The target is a Pseudomonas protein containing a DUF3077 domain. The site lies mainly on its helices and mixes hydrophobic side chains with charged ones. The binder is a nanobody, numbered sequentially along its chain rather than by an antibody scheme.

Target sequence: MPDSCPNYLAKMLPSLNPAEAAELVPSVGALKALGLEDNSQFTAALYLMEMLKATTEAELDMHMNQGKGFAEGLSCAKQISSSMCVSLCDLFDEAAQRGRLRIAA

Starting nanobody: EVQLLESGGGLVQPGGSLRLSCAASGRSLSNSIMAWFRQAPGKERELVSEISFLGSTRYADSVKGRFTISRDNSKNTLYLQMNSLKPEDTAVYYCNALLGEDGDAVDYWGQGTLVTVSS

Structure prediction before any mutation:
Amino acid sequence: MPDSCPNYLAKMLPSLNPAEAAELVPSVGALKALGLEDNSQFTAALYLMEMLKATTEAELDMHMNQGKGFAEGLSCAKQISSSMCVSLCDLFDEAAQRGRLRIAA
Amino acid sequence: EVQLLESGGGLVQPGGSLRLSCAASGRSLSNSIMAWFRQAPGKERELVSEISFLGSTRYADSVKGRFTISRDNSKNTLYLQMNSLKPEDTAVYYCNALLGEDGDAVDYWGQGTLVTVSS
């Protein structure tokens, strides 16, 4: 199993059910592959959790934009490169896409 | 180092109310997920409720509508308001905080506070 397996998620996100874990696994896998500094990675994961819990598209978009704002703040502070910032923002866009499918269902 | 101290447990009659508190020290928990768990004798510890760093909440079906989780980041404190208590709610209640440390997520736990619901 990849490093983003359910055991890692359960430690970070104790309330996940199997469907929520399945939605989150691709995003956590992509997040860990970026190699962010530990606090930045955990904070990004917190925003992914908020998106997962969103029940409306408005909530989902709000949390997606909070995550993107966090990524741009790291870039502005020179903690990550411009290309890393784009990758992290794309990660939030893809997580939002999964969330929209869930909310529309 | 984070320390979590629960309080507010006790003996209460069915239908009664209790308010649990969990005071955190050592580190601000504003960037954490906090939760209440409970463990009845002979049973596995189960999640009761959790609250995110942004205030969104989740509840176990068995307590939904009766329990309310909240947090006050200025006091570094987590709360659980328990209303309409039932004998089935009898358990040791534990405060939990999840934080990022050493490239991972690390749990901190309190020692627990006993809630007994009995006539």
């Amino acid at each position: 199993m990849p490093d983003s397996c359910p055991n890692y998620l359960a430690k970070m996100l104790p309330s996940l059910n199997p469907a929520e874990a399945a939605e989150l696994v691709p995003s956590v896998g992509a997040l860990k592959a970026l190699g962010l500094e530990d606090n930045s990675q955990f904070t990004a994961a917190l925003y992914l959790m908020e998106m997962l819990k969103a029940t409306t598209e408005a909530e989902l978009d709000m949390h997606m934009n909070q995550g993107k704002g966090f990524a741009e703040g790291l870039s502005c502070a020179k903690q990550i490169s411009s290309s890393m910032c784009v990758s992290l923002c794309d990660l939030f866009d893809e997580a939002a896409q999964r969330g929209r499918l869930r909310i529309a269902a | 180092e984070v320390q979590l101290l629960e309080s507010g447990g006790g003996l209460v009659q069915p239908g009664g109310s209790l308010r649990l508190s969990c005071a955190a020290s050592g580190r601000s928990l504003s960037n954490s997920i906090m939760a209440w768990f409970r463990q009845a004798p002979g049973k596995e510890r189960e999640l009761v409720s959790e609250i995110s760093f942004l205030g969104s909440t989740r509840y176990a079906d068995s307590v939904k509508g009766r329990f309310t989780i909240s947090r006050d980041n200025s006091k570094n404190t987590l709360y659980l308001q328990m209303n309409s208590l039932k004998p089935e709610d009898t358990a040791v209640y534990y405060c939990n905080a999840l934080l990022g440390e050493d490239g991972d997520a690390v749990d901190y736990w309190g020692q627990g506070t006993l809630v007994t619901v009995s006539s």

All structures and shifts in binding described here are computed, with no measurement to confirm them. Every change is made in the binder, and each variant is compared with the template, the best design up to that point.

The first variant combines S52→R, G103→L and V106→W, and it underperforms in silico. In the template, S52 in CDR2 hydrogen-bonds to target E50, the backbone of G103 in CDR3 bonds to target D38, and V106 has no lasting contact. All the replacements are bulkier and may crowd these bonds, but the variant cannot be placed reliably on the target.

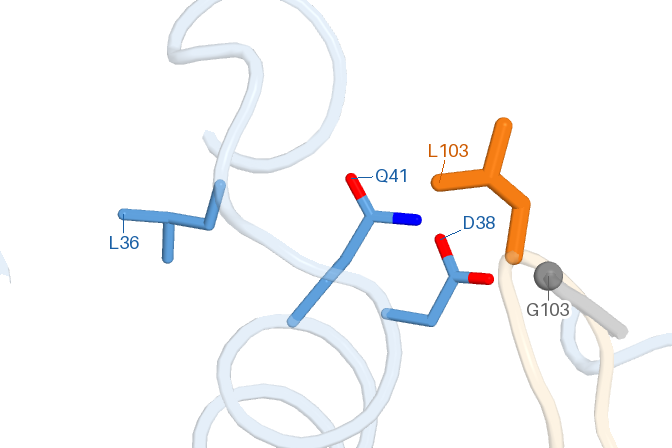
G103→L near target L36, D38 and Q41, with the old side chain in gray, the new one in orange and target residues in blue. The close-ups each come from a single predicted structure, whose polar contacts are dashed; the text goes by what most predictions agree on, which may be fewer bonds.

With E50→Y and D102→N, predicted affinity is lower. The binder's E50, in CDR2, forms a salt bridge with target K53 and a hydrogen bond with target S15, while D102 in CDR3 only grazes target D38. Tyrosine cannot keep the salt bridge, which may help explain why the binding mode becomes uncertain.

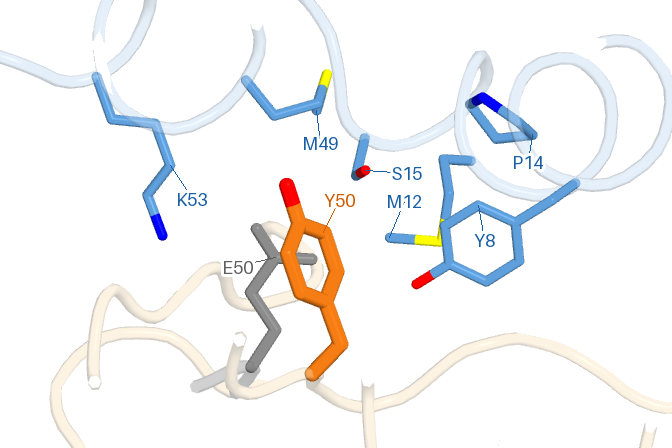
E50→Y with target S15, M49 and K53.

N31→S, L54→F and R58→N together underperform in silico. N31 in CDR1 hydrogen-bonds to target T43. In CDR2, L54 rests against target E50, and R58 pairs with target E20 and lies along target K53. Shorter side chains at 31 and 58 may fall short of their partners, though no dependable complex emerges to show this.

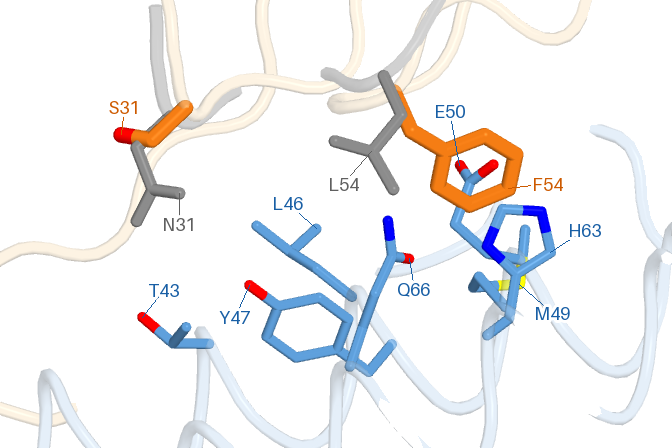
L54→F and N31→S, overlaid on the template's pose, with target T43, Y47 and E50.

G100→L alone lowers predicted affinity. This CDR3 glycine skims target N39 and F42, and with leucine the docking is unresolved. The loop may need glycine's flexibility, or may lack room for a large side chain.

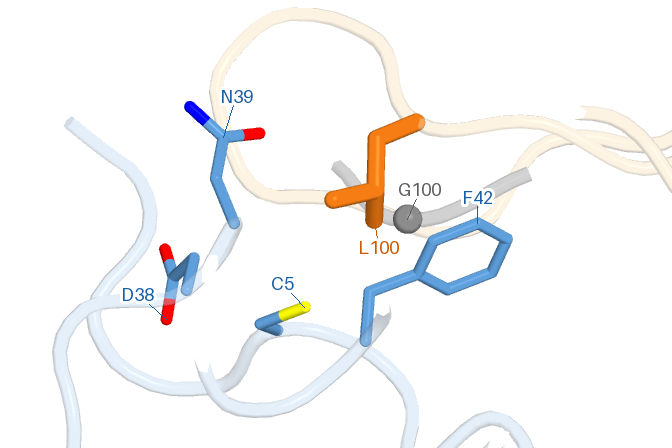
G100→L beside target D38, N39 and F42.

S56→T outperforms in silico and becomes the template. Threonine keeps this CDR2 position's hydrogen bond to target E50, and binder A105 gains a backbone bond to target N7. The branched side chain may hold the hydroxyl more steadily, but the local contacts do not explain the gain.

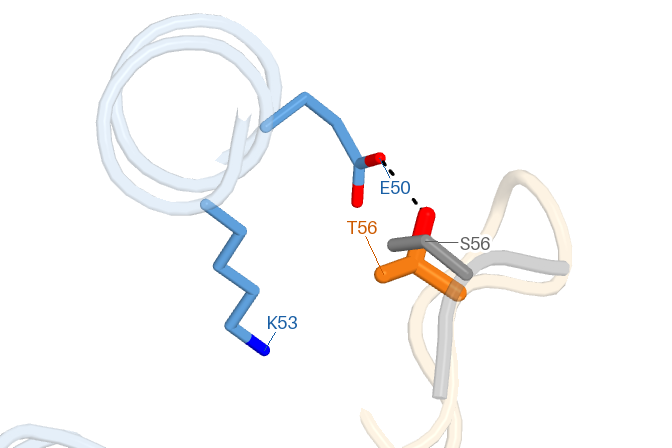
S56→T beside target E50 and K53.

Predicted affinity is higher with L99→V, D102→N and A105→G, all in CDR3, and the three are carried forward. Position 99 still just brushes target F42. Asparagine at 102 gives up a backbone bond to target D38, but also removes a negative charge from beside that acid. At 105, a bond to target N7 and contact with target Y8 give way to light touches on target M12 and F42. Elsewhere, binder I33 reaches target M49 and framework F37 settles against target P14 and S15, while several CDR3 contacts disappear. Relief of charge repulsion is plausible, though this variant cannot apportion the credit.

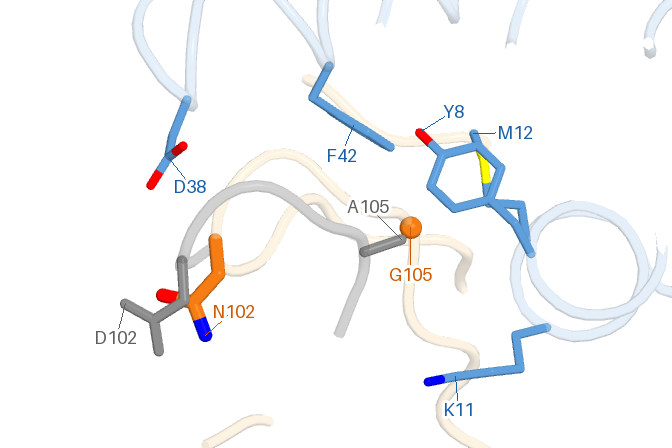
A105→G and D102→N with target Y8, M12, D38 and F42.

F53→R, N96→R and G103→D give much lower predicted affinity. F53 in CDR2 lies against target L46, Y47 and E50. In CDR3, N96 is at the edge of target P14, and the G103 backbone now bonds to target Q41. Trading an aromatic ring for a charge on a largely hydrophobic patch could be costly, as could an acid near target D38, but the modelled complex is too uncertain to tell.

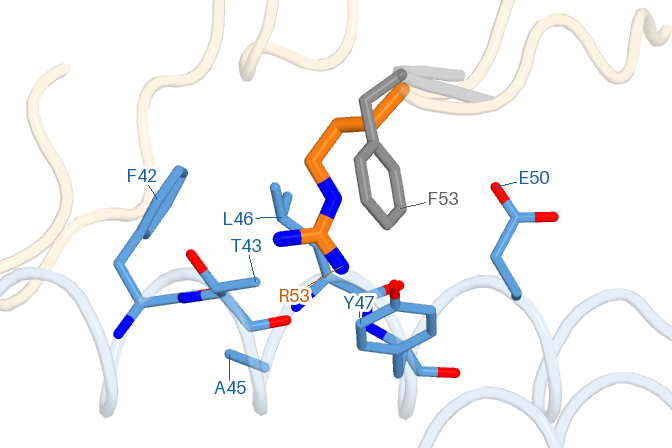
F53→R, overlaid on the template's pose, with target L46, Y47 and E50.

G105→V underperforms by a wide margin in silico. Valine fits against target Y8, K11, M12 and F42, where glycine made only light contact. Meanwhile binder L98 loses target L13 and M49 while regaining K11, and binder F37 loses target S15. The added bulk may displace CDR3, so more contact at one position need not improve the whole interface.

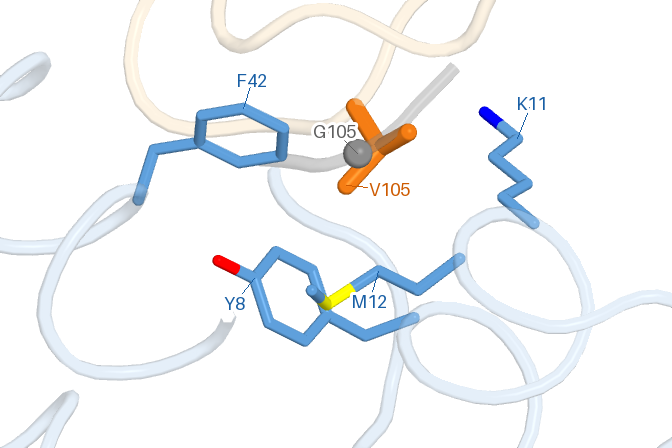
G105→V among target Y8, K11, M12 and F42.

The CDR1 pair N31→L and I33→D raises predicted affinity and forms the new template. L31 loses the hydrogen bond to target T43 and sits loosely by target F42, T43 and L46. D33 exchanges hydrophobic contact with target L46 and M49 for a salt bridge to target K53. The binder shifts: framework F37 and L47 leave the target's P14–S15 stretch, while D104 in CDR3 meets target P6 and bonds to the backbone of target N7. The salt bridge may anchor this arrangement, although neither change is tested alone.

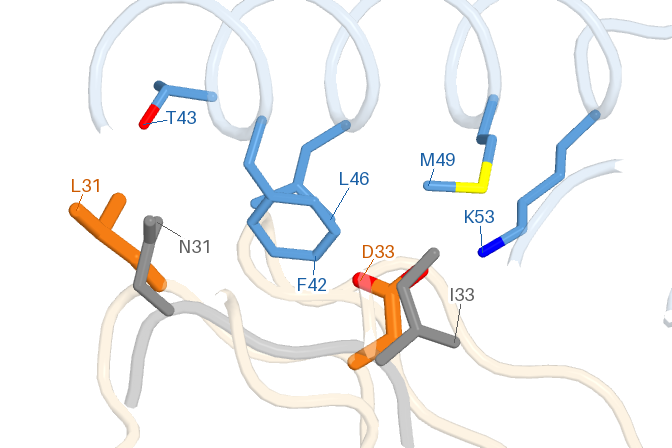
I33→D and N31→L with target T43, L46, M49 and K53.

With N102→D, predicted affinity is far lower. N102 only grazes target D38, yet restoring the acid leaves no well-defined complex. This single change supports the idea that a negative charge here is repelled by target D38.

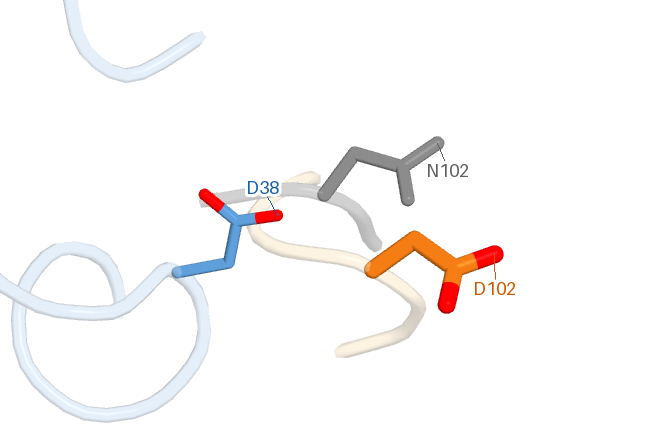
N102→D beside target D38.

R58→Y, L98→I and G100→W strongly underperform in silico, and their placement is unreliable. R58 now lies along target K53 and bonds to its backbone, L98 in CDR3 covers target F42 and M49, and G100 skims target F42. Tyrosine may miss the backbone bond, isoleucine reshapes a hydrophobic contact, and tryptophan adds bulk where leucine was already unfavorable.

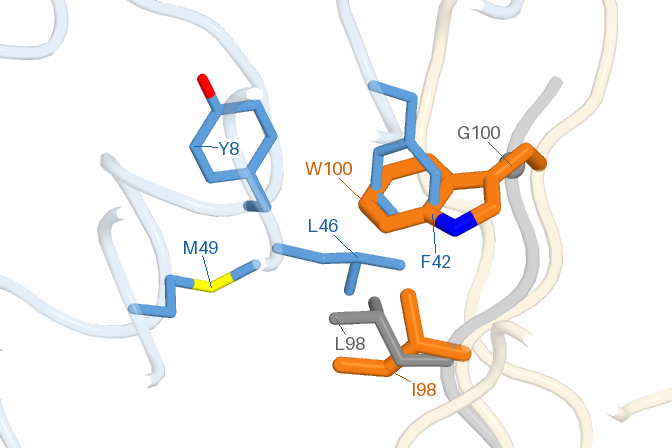
G100→W and L98→I, overlaid on the template's pose, with target F42, L46 and M49.

Combining N102→D with G103→D also lowers predicted affinity sharply. Both positions border target D38, with G103 near target Q41 and F42 too. The lack of a settled complex fits charge repulsion, but N102→D is damaging alone, so the effect of D103 is unknown.

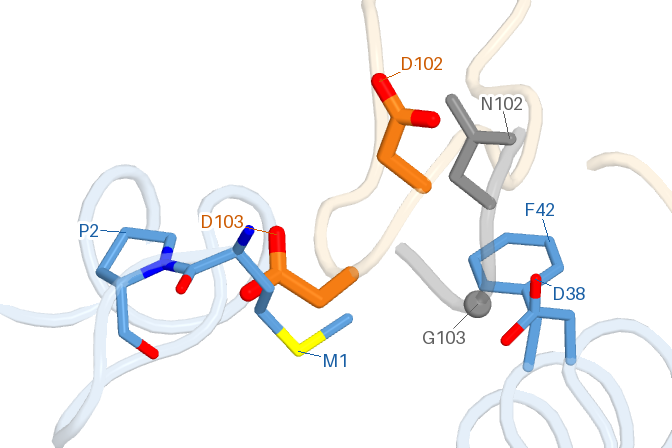
G103→D and N102→D, overlaid on the template's pose, with target D38 and F42.

For L54→I, L98→V and G103→S, predicted affinity is much lower. L54 sits against target Y47 and E50, L98 against target F42 and M49, and G103 close to target D38. Isoleucine and valine branch nearer the backbone and may not reproduce leucine's fit, while serine restricts the loop. Without a credible pose, these remain guesses.

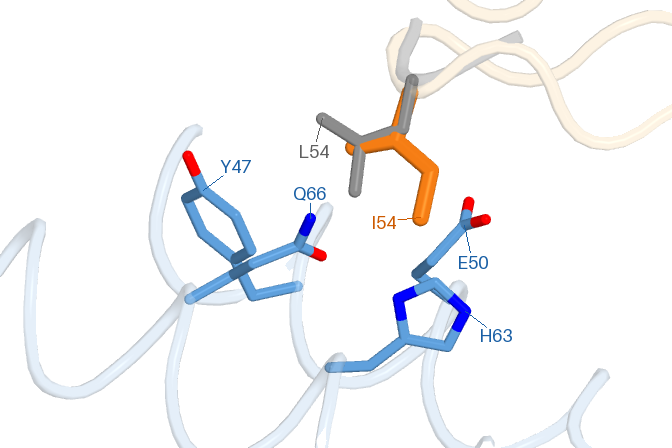
L54→I, overlaid on the template's pose, with target Y47, E50, H63 and Q66.

L31→M leaves predicted affinity about the same, and the template keeps leucine. Methionine makes the same glancing contact with target F42, T43 and L46, suggesting a peripheral position that accepts either hydrophobic side chain.

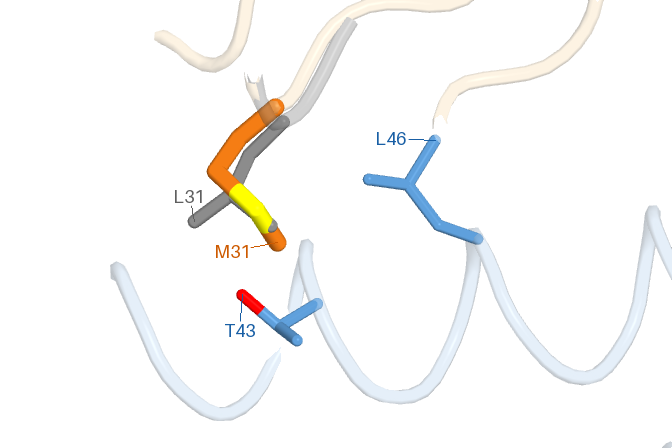
L31→M beside target T43 and L46.

T56→I, L98→M and G100→Y underperform heavily in silico. Isoleucine lacks the hydroxyl that bonds to target E50, methionine alters the contact with target F42 and M49, and tyrosine again enlarges position 100. Any of these could account for the poorly defined complex.

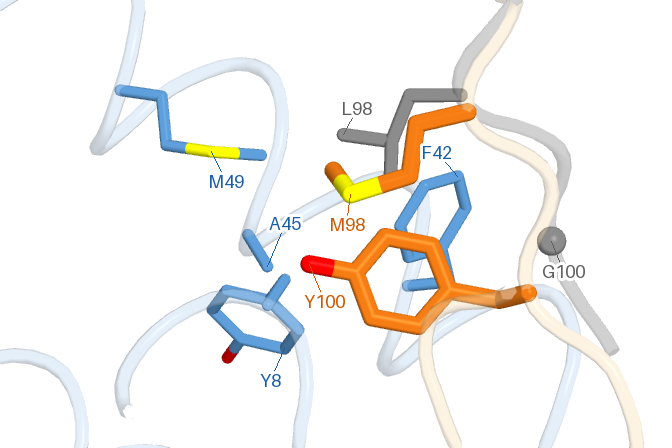
G100→Y and L98→M, overlaid on the template's pose, with target Y8, F42 and M49.

Predicted affinity is far lower with D33→L, L54→R and N102→I. Leucine cannot form the salt bridge to target K53, arginine puts a charge where L54 meets target Y47 and E50, and isoleucine brings a nonpolar group beside target D38. No trustworthy pose shows whether arginine gains anything from the target's nearby acid.

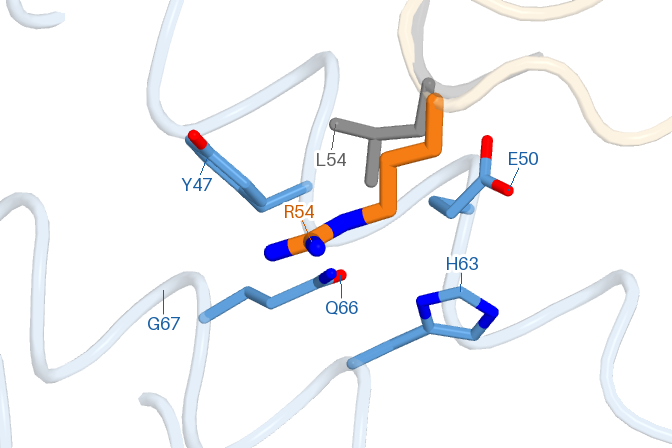
L54→R, overlaid on the template's pose, with target Y47, E50, H63 and Q66.

L54→F with D104→E greatly underperforms in silico, leaving the binding mode in doubt. D104 nestles against target P6 and N7 and hydrogen-bonds to the backbone of target N7 and Y8. Glutamate keeps the charge but may be too long for that geometry, and phenylalanine may fit target Y47 less well than leucine.

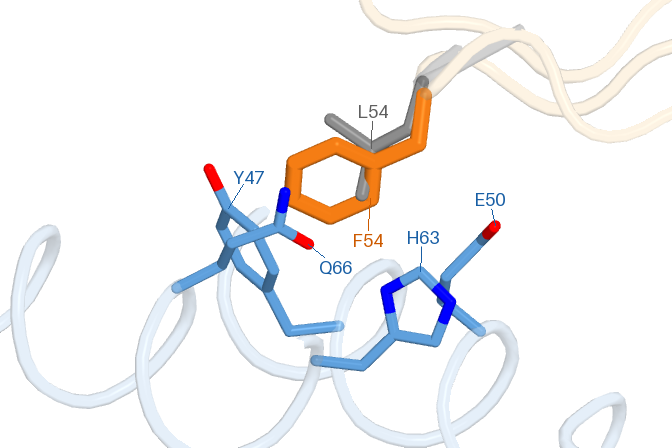
L54→F, overlaid on the template's pose, with target Y47, E50, H63 and Q66.

G103→V, G105→D and D107→R, all in CDR3, give much lower predicted affinity. G103 borders target D38, Q41 and F42, the G105 backbone bonds to target N7, and D107 forms a salt bridge with target K11. The variant finds no clear placement, perhaps because it removes two flexible glycines and sets a positive charge against that lysine.

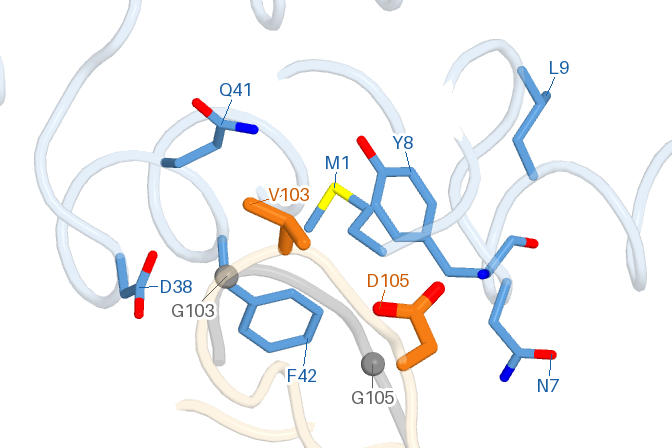
G105→D and G103→V, overlaid on the template's pose, with target N7, Y8, D38 and F42.

The best design overall carries N31→L, I33→D, S56→T, L99→V, D102→N and A105→G. Its predicted affinity is far higher than that of the starting nanobody, and its interface is modelled with confidence.

Final nanobody: EVQLLESGGGLVQPGGSLRLSCAASGRSLSLSDMAWFRQAPGKERELVSEISFLGTTRYADSVKGRFTISRDNSKNTLYLQMNSLKPEDTAVYYCNALVGENGDGVDYWGQGTLVTVSS

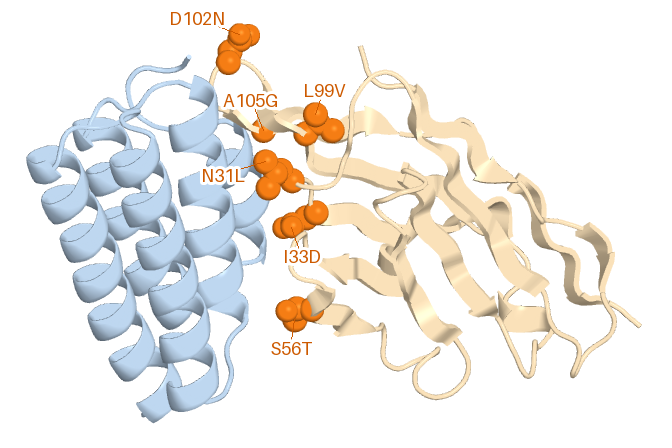
The final complex, with the target in pale blue, the binder in pale orange and side chains that differ from the start as orange spheres.

Against this target, the predictions favor a hydrophobic center flanked by matched polar groups. Binder F53, L54 and L98 cover target F42, L46, Y47 and M49. Hydroxyls at binder 52 and 56 bond to target E50, with threonine preferred at 56. Acids at binder 33 and 107 pair with target K53 and K11. Binder R58 bonds to the backbone of target K53, while D104 and the G105 backbone hold the target around N7. Position 31 accepts leucine or methionine.

The clearest things to avoid, each seen in a single change, are an acid at binder 102 beside target D38 and bulk in place of glycine at 100 or 105. The predictions also favor keeping G103 and the leucines at 54 and 98, though that evidence is weaker because their replacements always come with other changes.